The target is a CMP deaminase from an unclassified Caudoviricetes virus.

Target sequence: MVTEMDHLAMGLARAATEDSKCEGRIVGCVLLGKHGEILASGTNTLPTGCAHHEERVLSPGKYQWVEHAERSAIYGAARNGIPLGGSTAYTTLFPCCDCARGLIESGVSRVVSYTPDLNDPRWGEHFKVSLQMFSESGVDVAFLDGDA

Starting minibinder sequence: MTDKEIMVKMFKLLIKIQKAERYNIEKIREYADQIIELMEEYEKNNEDDDDPDERSQEYIEYLAALAEEALAEAEEYEKKNQ

Computed backbone of the complex, before any changes:
């Protein structure tokens, strides 16, 4: 079920992208507690302290240099000692399988995003695996564009 | 501005506070002041509402409290490093 808080939280996830220096797809993520507490946020960007160079934020270098929004949020919570068990992740792009593993292992119980393009030539197989991982791990998945 | 637009703007300022935390208390104070101004705008926009959205009011206050806590932490850090 999608709530009004889910729509607000997705707006917060989009706001988290404001400082991204990444070229191409810019992704935002926010992790909320049971009562809407902001536990962490993130965007796809270079790791903290890494210098900005164009080759690091463009293909193909970005696939090695740029951290994903979801993992940035998870590791930010870890750095600040903030537990994520039972939280909801809001992502502006459906998680790849690497990020799905991080969300599951950090104790996130619900993911709200948009319907993934399962035919995407780069990410489609990742999205299929992510859906399966969430299903097997009991992580609830909700899509905002599916409420129309 | 709508209530949601105000909350999103407050959150954007909270992100700026988080990124500035280590070295610039003047910037943190500036952003916190802007968050308070946004909370005041929300209150003015809703002052005549006989049945206000209690959840929105609580969340606005929550966002403002985060800014106040971040400023207090920055002030304490500054004192310890003088």
């Amino acid at each position: 079920m999608v709530t009004e808080m889910d729509h607000l939280a997705m707006g917060l996830a989009r706001a988290a992208t404001e400082d991204s220096k990444c070229e191409g797809r810019i992704v935002g993520c926010v992790l909320l507690g049971k009562h809407g507490e902001i536990l962490a946020s993130g965007t796809n960007t270079l790791p903290t302290g890494c210098a900005h160079h164009e080759e690091r934020v463009l293909s193909p270098g970005k696939y090695q240099w740029v951290e994903h929004a979801e993992r940035s949020a998870i590791y930010g919570a870890a750095r600040n000692g903030i537990p994520l068990g039972g939280s909801t992740a809001y992502t502006t792009l459906f998680p790849c399988c690497d990020c799905a593993r991080g969300l599951i292992e950090s104790g996130v119980s619900r993911v709200v995003s948009y319907t993934p393009d399962l035919n995407d030539p780069r990410w489609g197989e990742h999205f299929k695996v992510s859906l399966q991982m969430f299903s097997e791990s009991g992580v609830d998945v909700a899509f905002l564009d599916g409420d129309a | 501005m709508t209530d949601k637009e105000i909350m999103v703007k407050m959150f954007k300022l909270l992100i700026k506070i988080q990124k500035a935390e280590r070295y610039n208390i003047e910037k943190i104070r500036e952003y916190a002041d802007q968050i308070i101004e946004l909370m005041e705008e929300y209150e003015k926009n809703n002052e005549d509402d006989d049945d206000p959205d209690e959840r929105s009011q609580e969340y606005i206050e929550y966002l403002a409290a985060l800014a106040e806590e971040a400023l207090a932490e920055a002030e304490e850090y500054e004192k310890k490093n003088q």

All structures and binding changes described here are computational predictions, not laboratory measurements.

What happens when the binder's valine 8 changes to phenylalanine and aspartate 48 to tyrosine? Predicted affinity is higher, and this mutant becomes the current lead. Val8, on the binder's first helix, only grazes target Gly11, Leu12 and Ala15, whereas Phe8 rests against Gly11 and Leu12. Glycine leaves room on a helix surface that a ring can plausibly fill. Binder loop position 48 stays off the target, so Phe8 is the likelier cause, though it is not tested alone.

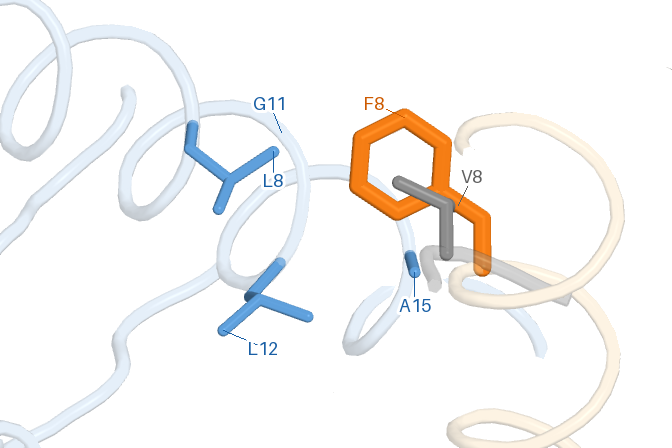
Valine 8 to phenylalanine beside target Leu8, Gly11, Leu12 and Ala15, with the old side chain gray, the new one orange and target residues blue. Only one of the repeated predictions is pictured each time, with dashes for its possible hydrogen bonds; the text follows the consensus of the predictions, so the two can differ.

How does the current lead respond to methionine 7 to asparagine with tyrosine 59 to glycine? Predicted binding is much weaker. Met7 lies against target Leu8, a contact that polar Asn7 drops. Tyr59, on the binder's third helix, covers target Met5, Leu8, Leu12 and Ile38 and hydrogen-bonds to the Gly36 backbone, while Gly59 merely brushes Leu8. The binder moves, probably because so much nonpolar contact is gone.

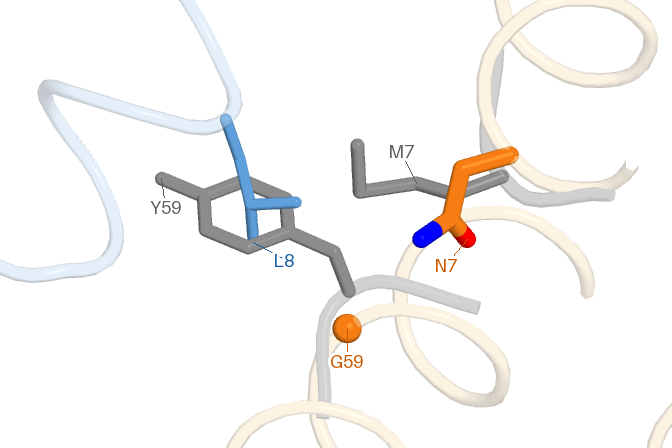
Tyrosine 59 to glycine and methionine 7 to asparagine near target Leu8, with the old binder overlaid on the new pose.

What about methionine 7 to phenylalanine with arginine 55 to tyrosine? The calculation strongly disfavors the pair. In the current lead, Met7 meets target Leu8, and Arg55 lies along target Met5 and Leu8. The mutant cannot be placed reliably, so its contacts are unknown. Rigid rings may fit poorly where flexible chains sat.

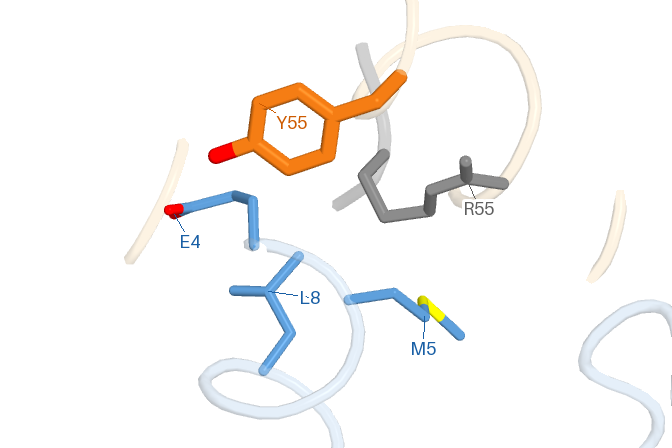
Arginine 55 to tyrosine beside target Glu4, Met5 and Leu8.

What does isoleucine 15 to histidine do alone? It is predicted to impair binding severely. Ile15, on the first helix, touches target Ala16. His15 instead meets target Gly36 and hydrogen-bonds to the His35 backbone, with the binder docked differently. The original site seems to suit an aliphatic side chain better than a polar ring.

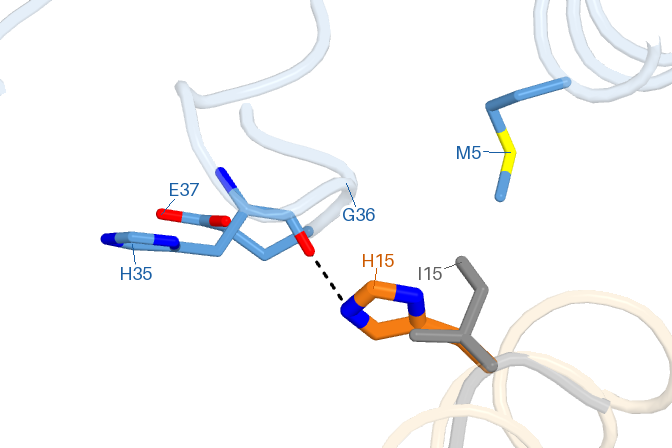
Isoleucine 15 to histidine with target Met5, His35, Gly36 and Glu37, the old binder superimposed on the new pose.

How does methionine 7 to leucine fare? Predicted binding is stronger, and Leu7 is carried forward in the current lead. It keeps methionine's contact with target Leu8 and adds Leu12. Nearby, binder Phe8 gains target Leu8, and binder Phe11 trades Ala15 for Ser41. A compact, branched hydrocarbon appears to nest well between the target's leucines.

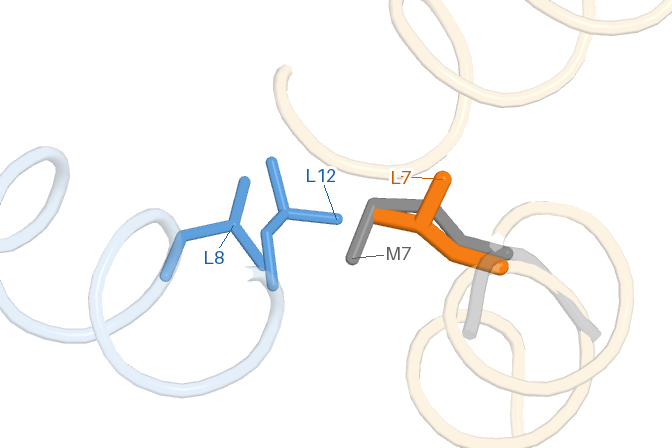
Methionine 7 to leucine beside target Leu8 and Leu12.

What follows from alanine 67 to glycine, on the third helix? Predicted affinity is far lower. Neither residue keeps a contact with the target, yet the binder slips, and its Lys4 and Leu7 lose target Leu8, with Leu7 also leaving Leu12. The effect is presumably indirect, as glycine tends to loosen helices.

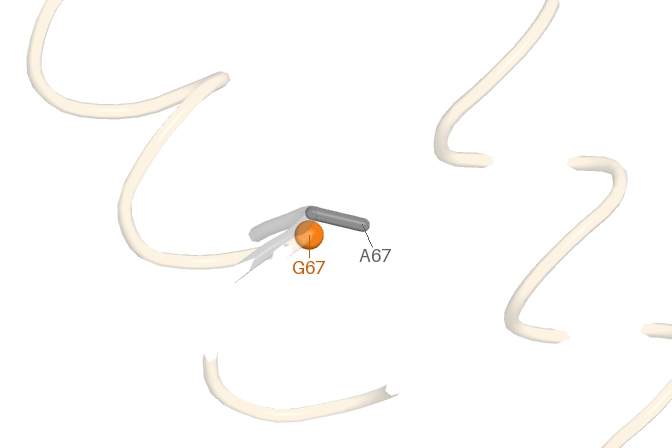
Alanine 67 to glycine, with no target residue near enough to draw.

What is the effect of phenylalanine 11 to glycine with isoleucine 36 to glutamine? The pair is predicted to diminish binding sharply. Phe11 spans target Leu12, Ile38 and Ser41, while Ile36, on the binder's second helix, is away from the interface. No dependable complex emerges. Losing the ring could leave a hollow, and Gln36 could disturb the binder's fold.

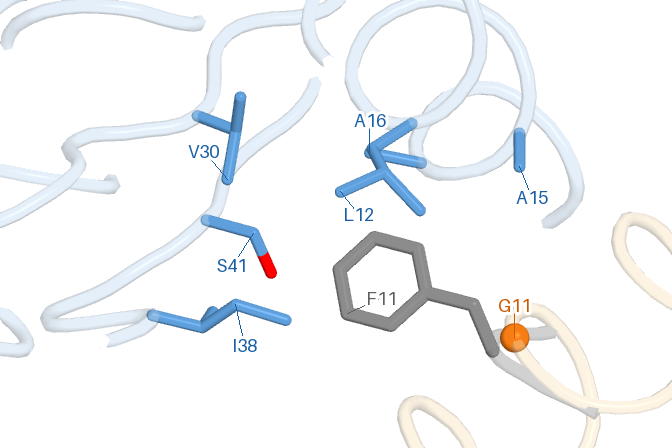
Phenylalanine 11 to glycine, overlaid on the earlier pose, with target Leu12, Ala15, Ala16, Val30, Ile38 and Ser41.

How do serine 56 to phenylalanine and leucine 66 to glutamine perform together? Predicted binding is much weaker. Phe56 presses on target Leu8, which Ser56 only skims, but binder Arg55 loses that same leucine. Position 66 has no lasting target contact before or after. The ring may crowd its neighbor, although these small contact changes hardly explain so large a drop.

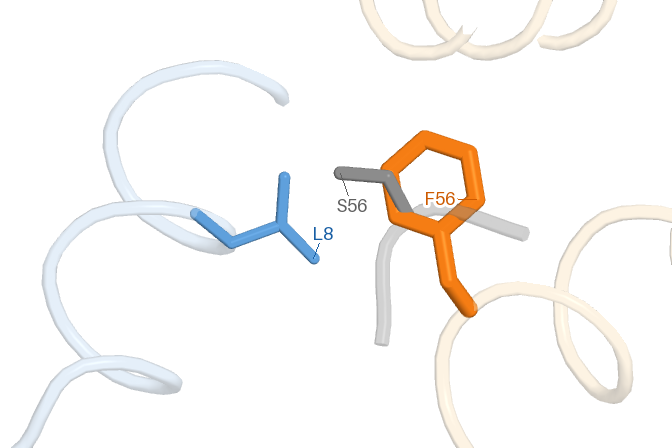
Serine 56 to phenylalanine beside target Leu8.

What if phenylalanine 8 goes to serine and phenylalanine 11 to methionine? This mutant is heavily disfavored by the calculation. In the current lead, Phe8 covers target Leu8, Gly11 and Leu12, and Phe11 extends the patch to Ile38 and Ser41. With both rings gone, the docking is uncertain, plausibly because too little hydrophobic surface remains.

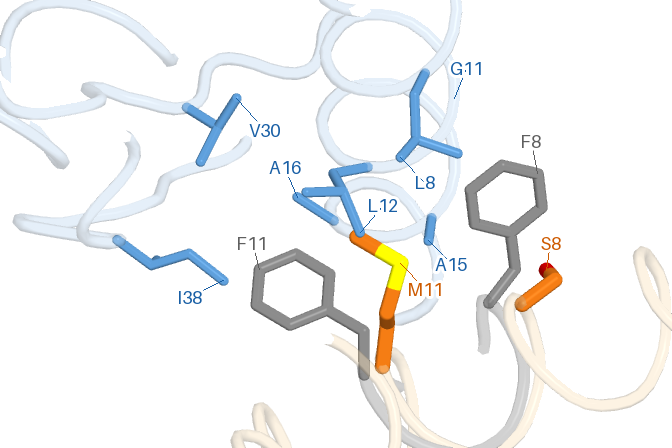
Phenylalanine 8 to serine and phenylalanine 11 to methionine, overlaid on the earlier pose, near target Leu8, Gly11, Leu12, Ala15 and Ile38.

What comes of phenylalanine 11 to glycine with aspartate 49 to asparagine? Predicted affinity falls steeply. Of the ring's contacts with target Leu12, Ile38 and Ser41, Gly11 retains only a faint touch on Ile38, and the binder sits in another orientation. Binder loop position 49 is off the interface in both forms, so the uncompensated loss of the ring is the likelier cause.

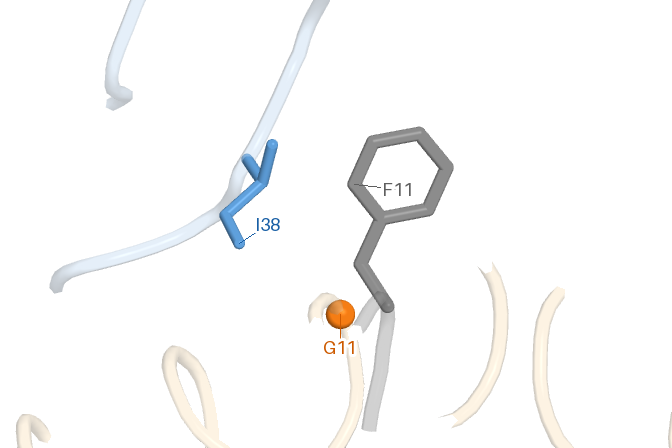
Phenylalanine 11 to glycine near target Ile38, with the old binder overlaid on the new pose.

And phenylalanine 11 to tyrosine with lysine 16 to methionine? Predicted binding is weaker. Tyr11 keeps target Leu12 and Ile38, exchanges Ser41 for Met5 and hydrogen-bonds to the Gly36 backbone in a rearranged complex. Met16 gives up lysine's glancing contact with target Glu18 and Asp19. Either the hydroxyl's need for a partner or the lost charge near those acids could be responsible.

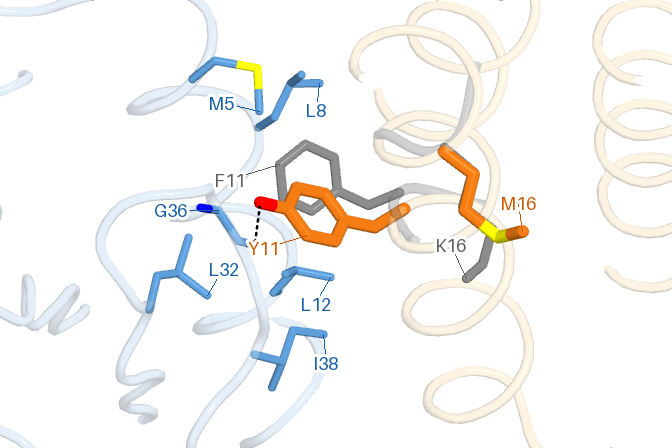
Phenylalanine 11 to tyrosine and lysine 16 to methionine, the old binder overlaid on the new pose, with target Met5, Leu8, Leu12, Gly36 and Ile38.

Where do leucine 7 to tryptophan and serine 56 to tryptophan take the design? They are predicted to impair binding greatly. Leu7 fits against target Leu8 and Leu12, and Ser56 lies just within reach of Leu8. The mutant has no trustworthy placement, perhaps because two bulky indoles overfill the space around that leucine.

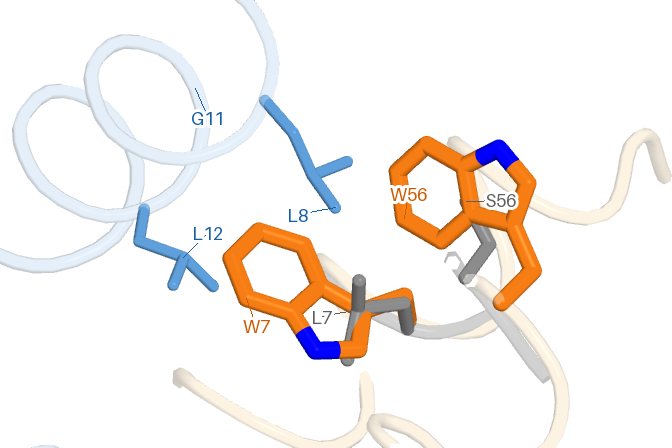
Leucine 7 to tryptophan and serine 56 to tryptophan, overlaid on the earlier pose, with target Leu8, Gly11 and Leu12.

What results from lysine 4 to glutamate with isoleucine 15 to leucine? Predicted affinity is much lower. Leu15 preserves the contact with target Ala16, but Glu4 abandons lysine's contact with target Leu8. Binder Leu7 also loses target Leu12, and Arg55 loses Met5. Repulsion from the target's own Glu4 is one possibility, though the altered shape at position 15 may contribute.

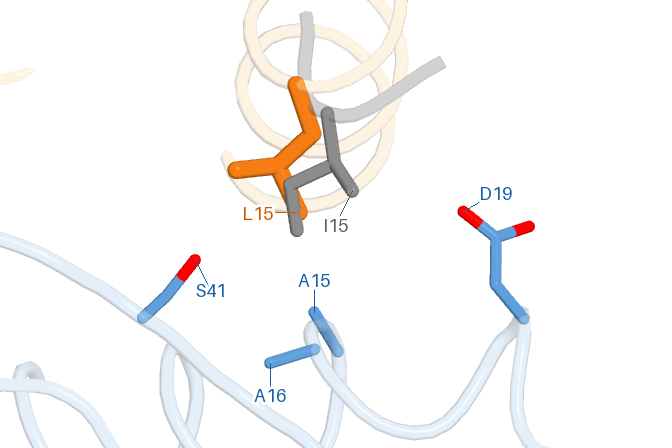
Isoleucine 15 to leucine among target Ala15, Ala16, Asp19 and Ser41.

What does phenylalanine 11 to glycine do alongside leucine 66 to glutamine? The combination is predicted to boost binding, and both replacements enter the current lead. Gly11 only grazes target Leu12 and Ile38, but the binder resettles so that its Leu14 and Ile15 reach Ile38. Unlike Leu66, Gln66 engages the target, lying against Glu37 and hydrogen-bonding to the Ile38 backbone. Some first-helix contacts are lost, including Leu7's with target Leu12. Each replacement was disfavored with other partners, which suggests cooperation: removing the ring may permit a position that the glutamine then secures.

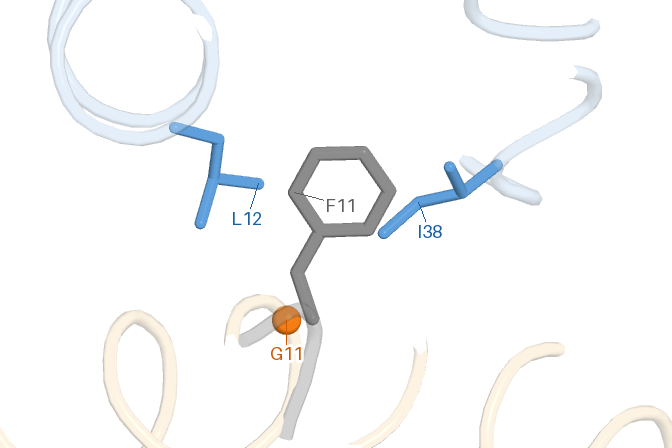
Phenylalanine 11 to glycine near target Leu12 and Ile38, with the old binder superimposed on the new pose.

How do glutamine 18 to asparagine and tyrosine 62 to leucine compare with the current lead? The calculation disfavors them. Asn18, on the first helix, keeps glutamine's hydrogen bond to the target's Ile38 backbone and adds bonds to Leu39 and Asn80. Leu62, like the tyrosine, touches target His35 and Glu37. However, binder Leu7 loses target Leu8, Ile15 loses Ile38, and Glu58 loses its hydrogen bond to His35. The added bonds apparently do not offset these losses.

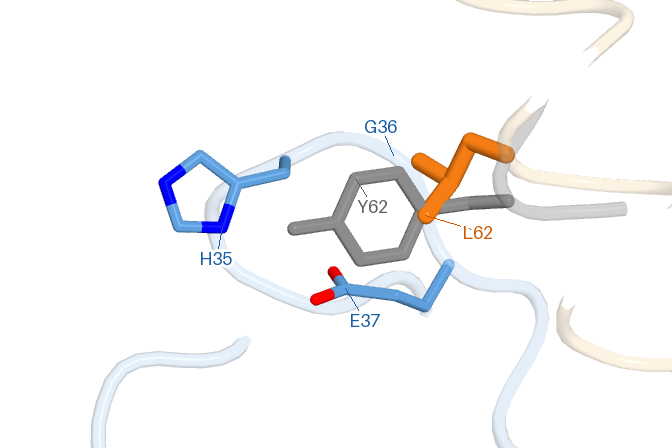
Tyrosine 62 to leucine beside target His35, Gly36 and Glu37.

What happens with the binder's glutamate 37 to alanine and serine 56 to phenylalanine? Predicted binding is far weaker. Neither position holds a target contact before or after, yet binder Glu58 and Tyr62 no longer lie against target His35, and Leu63 leaves Ile38. An indirect disturbance of the third helix may be at work.

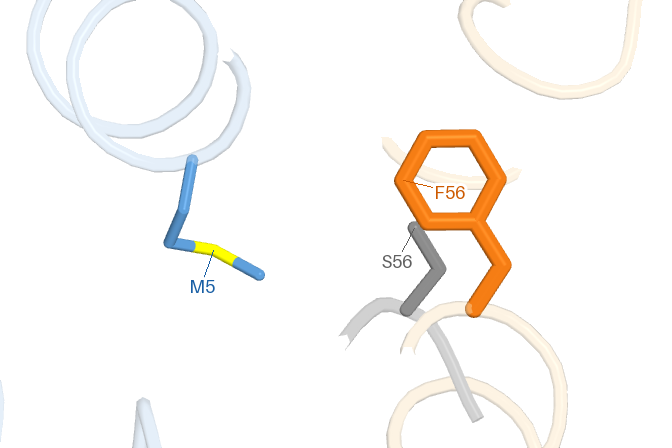
Serine 56 to phenylalanine near target Met5.

What does glutamine 18 to leucine do by itself? Predicted affinity is essentially unchanged, and the current lead keeps Gln18. Leucine swaps the hydrogen bond to the target's Ile38 backbone for nonpolar contact with the same residue, seemingly an even trade.

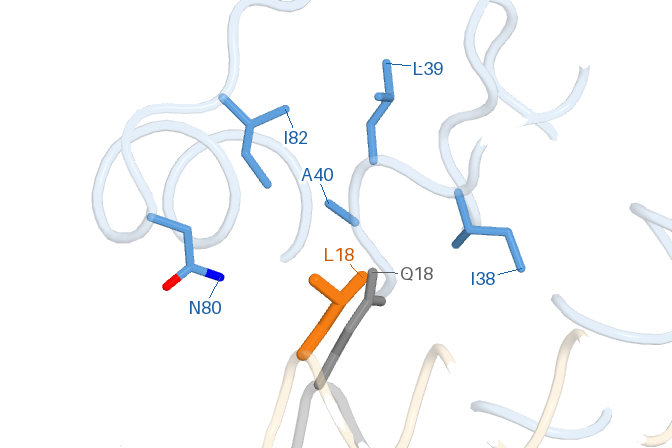
Glutamine 18 to leucine with target Ile38, Leu39, Ala40, Asn80 and Ile82.

And glutamine 18 to leucine combined with serine 56 to phenylalanine? This mutant is predicted to diminish binding greatly. Leu18 again meets target Ile38 and adds a backbone hydrogen bond to Asn80, while Phe56 stays off the target. Binder Glu58 loses target His35, and Tyr59 moves from Leu8 to His35. Since Leu18 alone is neutral, the comparison points to Phe56, which perhaps displaces the third helix.

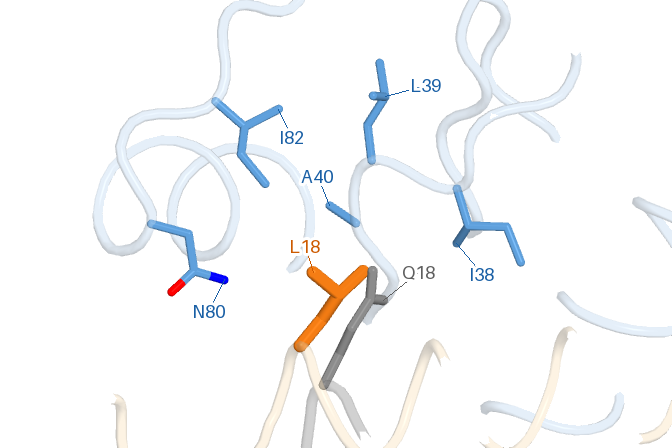
Glutamine 18 to leucine beside target Ile38, Leu39, Ala40, Asn80 and Ile82.

What is the effect of tyrosine 62 to valine? Predicted affinity is much lower. Tyr62 reaches both His35 and Glu37 on the target's loop, whereas Val62 reaches only Glu37. Valine is probably too short to span the loop, and it is also a poor helix former.

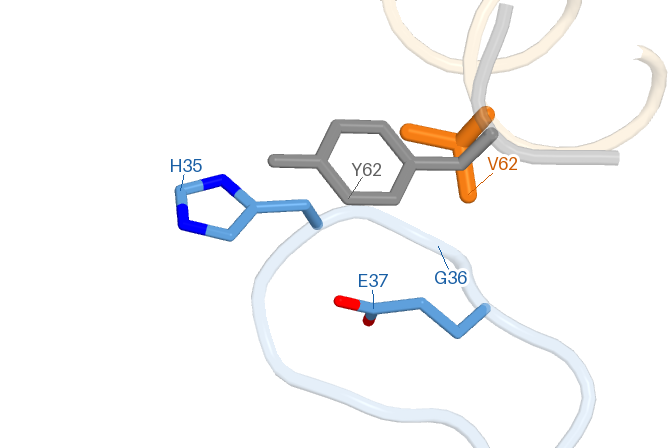
Tyrosine 62 to valine beside target His35, Gly36 and Glu37.

The best design overall carries valine 8 to phenylalanine, aspartate 48 to tyrosine, methionine 7 to leucine, phenylalanine 11 to glycine and leucine 66 to glutamine. Its predicted binding is far stronger than the starting design's, and its interface is modelled with confidence.

Final sequence: MTDKEILFKMGKLLIKIQKAERYNIEKIREYADQIIELMEEYEKNNEYDDDPDERSQEYIEYLAAQAEEALAEAEEYEKKNQ

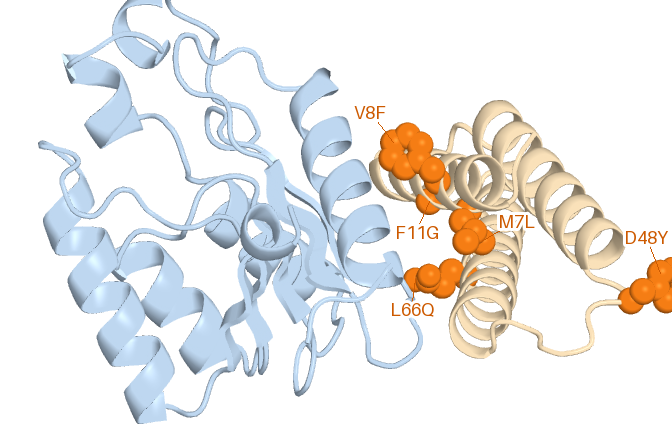
The final complex, with the target pale blue, the binder pale orange and side chains that differ from the start as orange spheres.

The predictions favor a binder that covers the target's nonpolar Met5, Leu8, Gly11, Leu12 and Ile38 while gripping the loop from His35 to Ile38. On the binder's first helix, that means leucine at 7, an aromatic ring at 8, and aliphatic Leu14 and Ile15 against target Ile38. Binder Lys4 forms a salt bridge with target Glu4, and position 18 accepts glutamine or leucine. On the third helix, the favored arrangement has Tyr59 over the nonpolar patch, Glu58 and Tyr62 at target His35, Leu63 against Ile38, and Gln66 bonded to the Ile38 backbone. Glycine at 11 is favored only together with Gln66; otherwise phenylalanine fares best there.

The calculation argues against histidine at binder position 15, valine at 62, glycine at 67 and bulky rings at 56. Rings or asparagine at 7, serine at 8, glycine at 59 and an acid at 4 also look risky, though each is tested only alongside another replacement.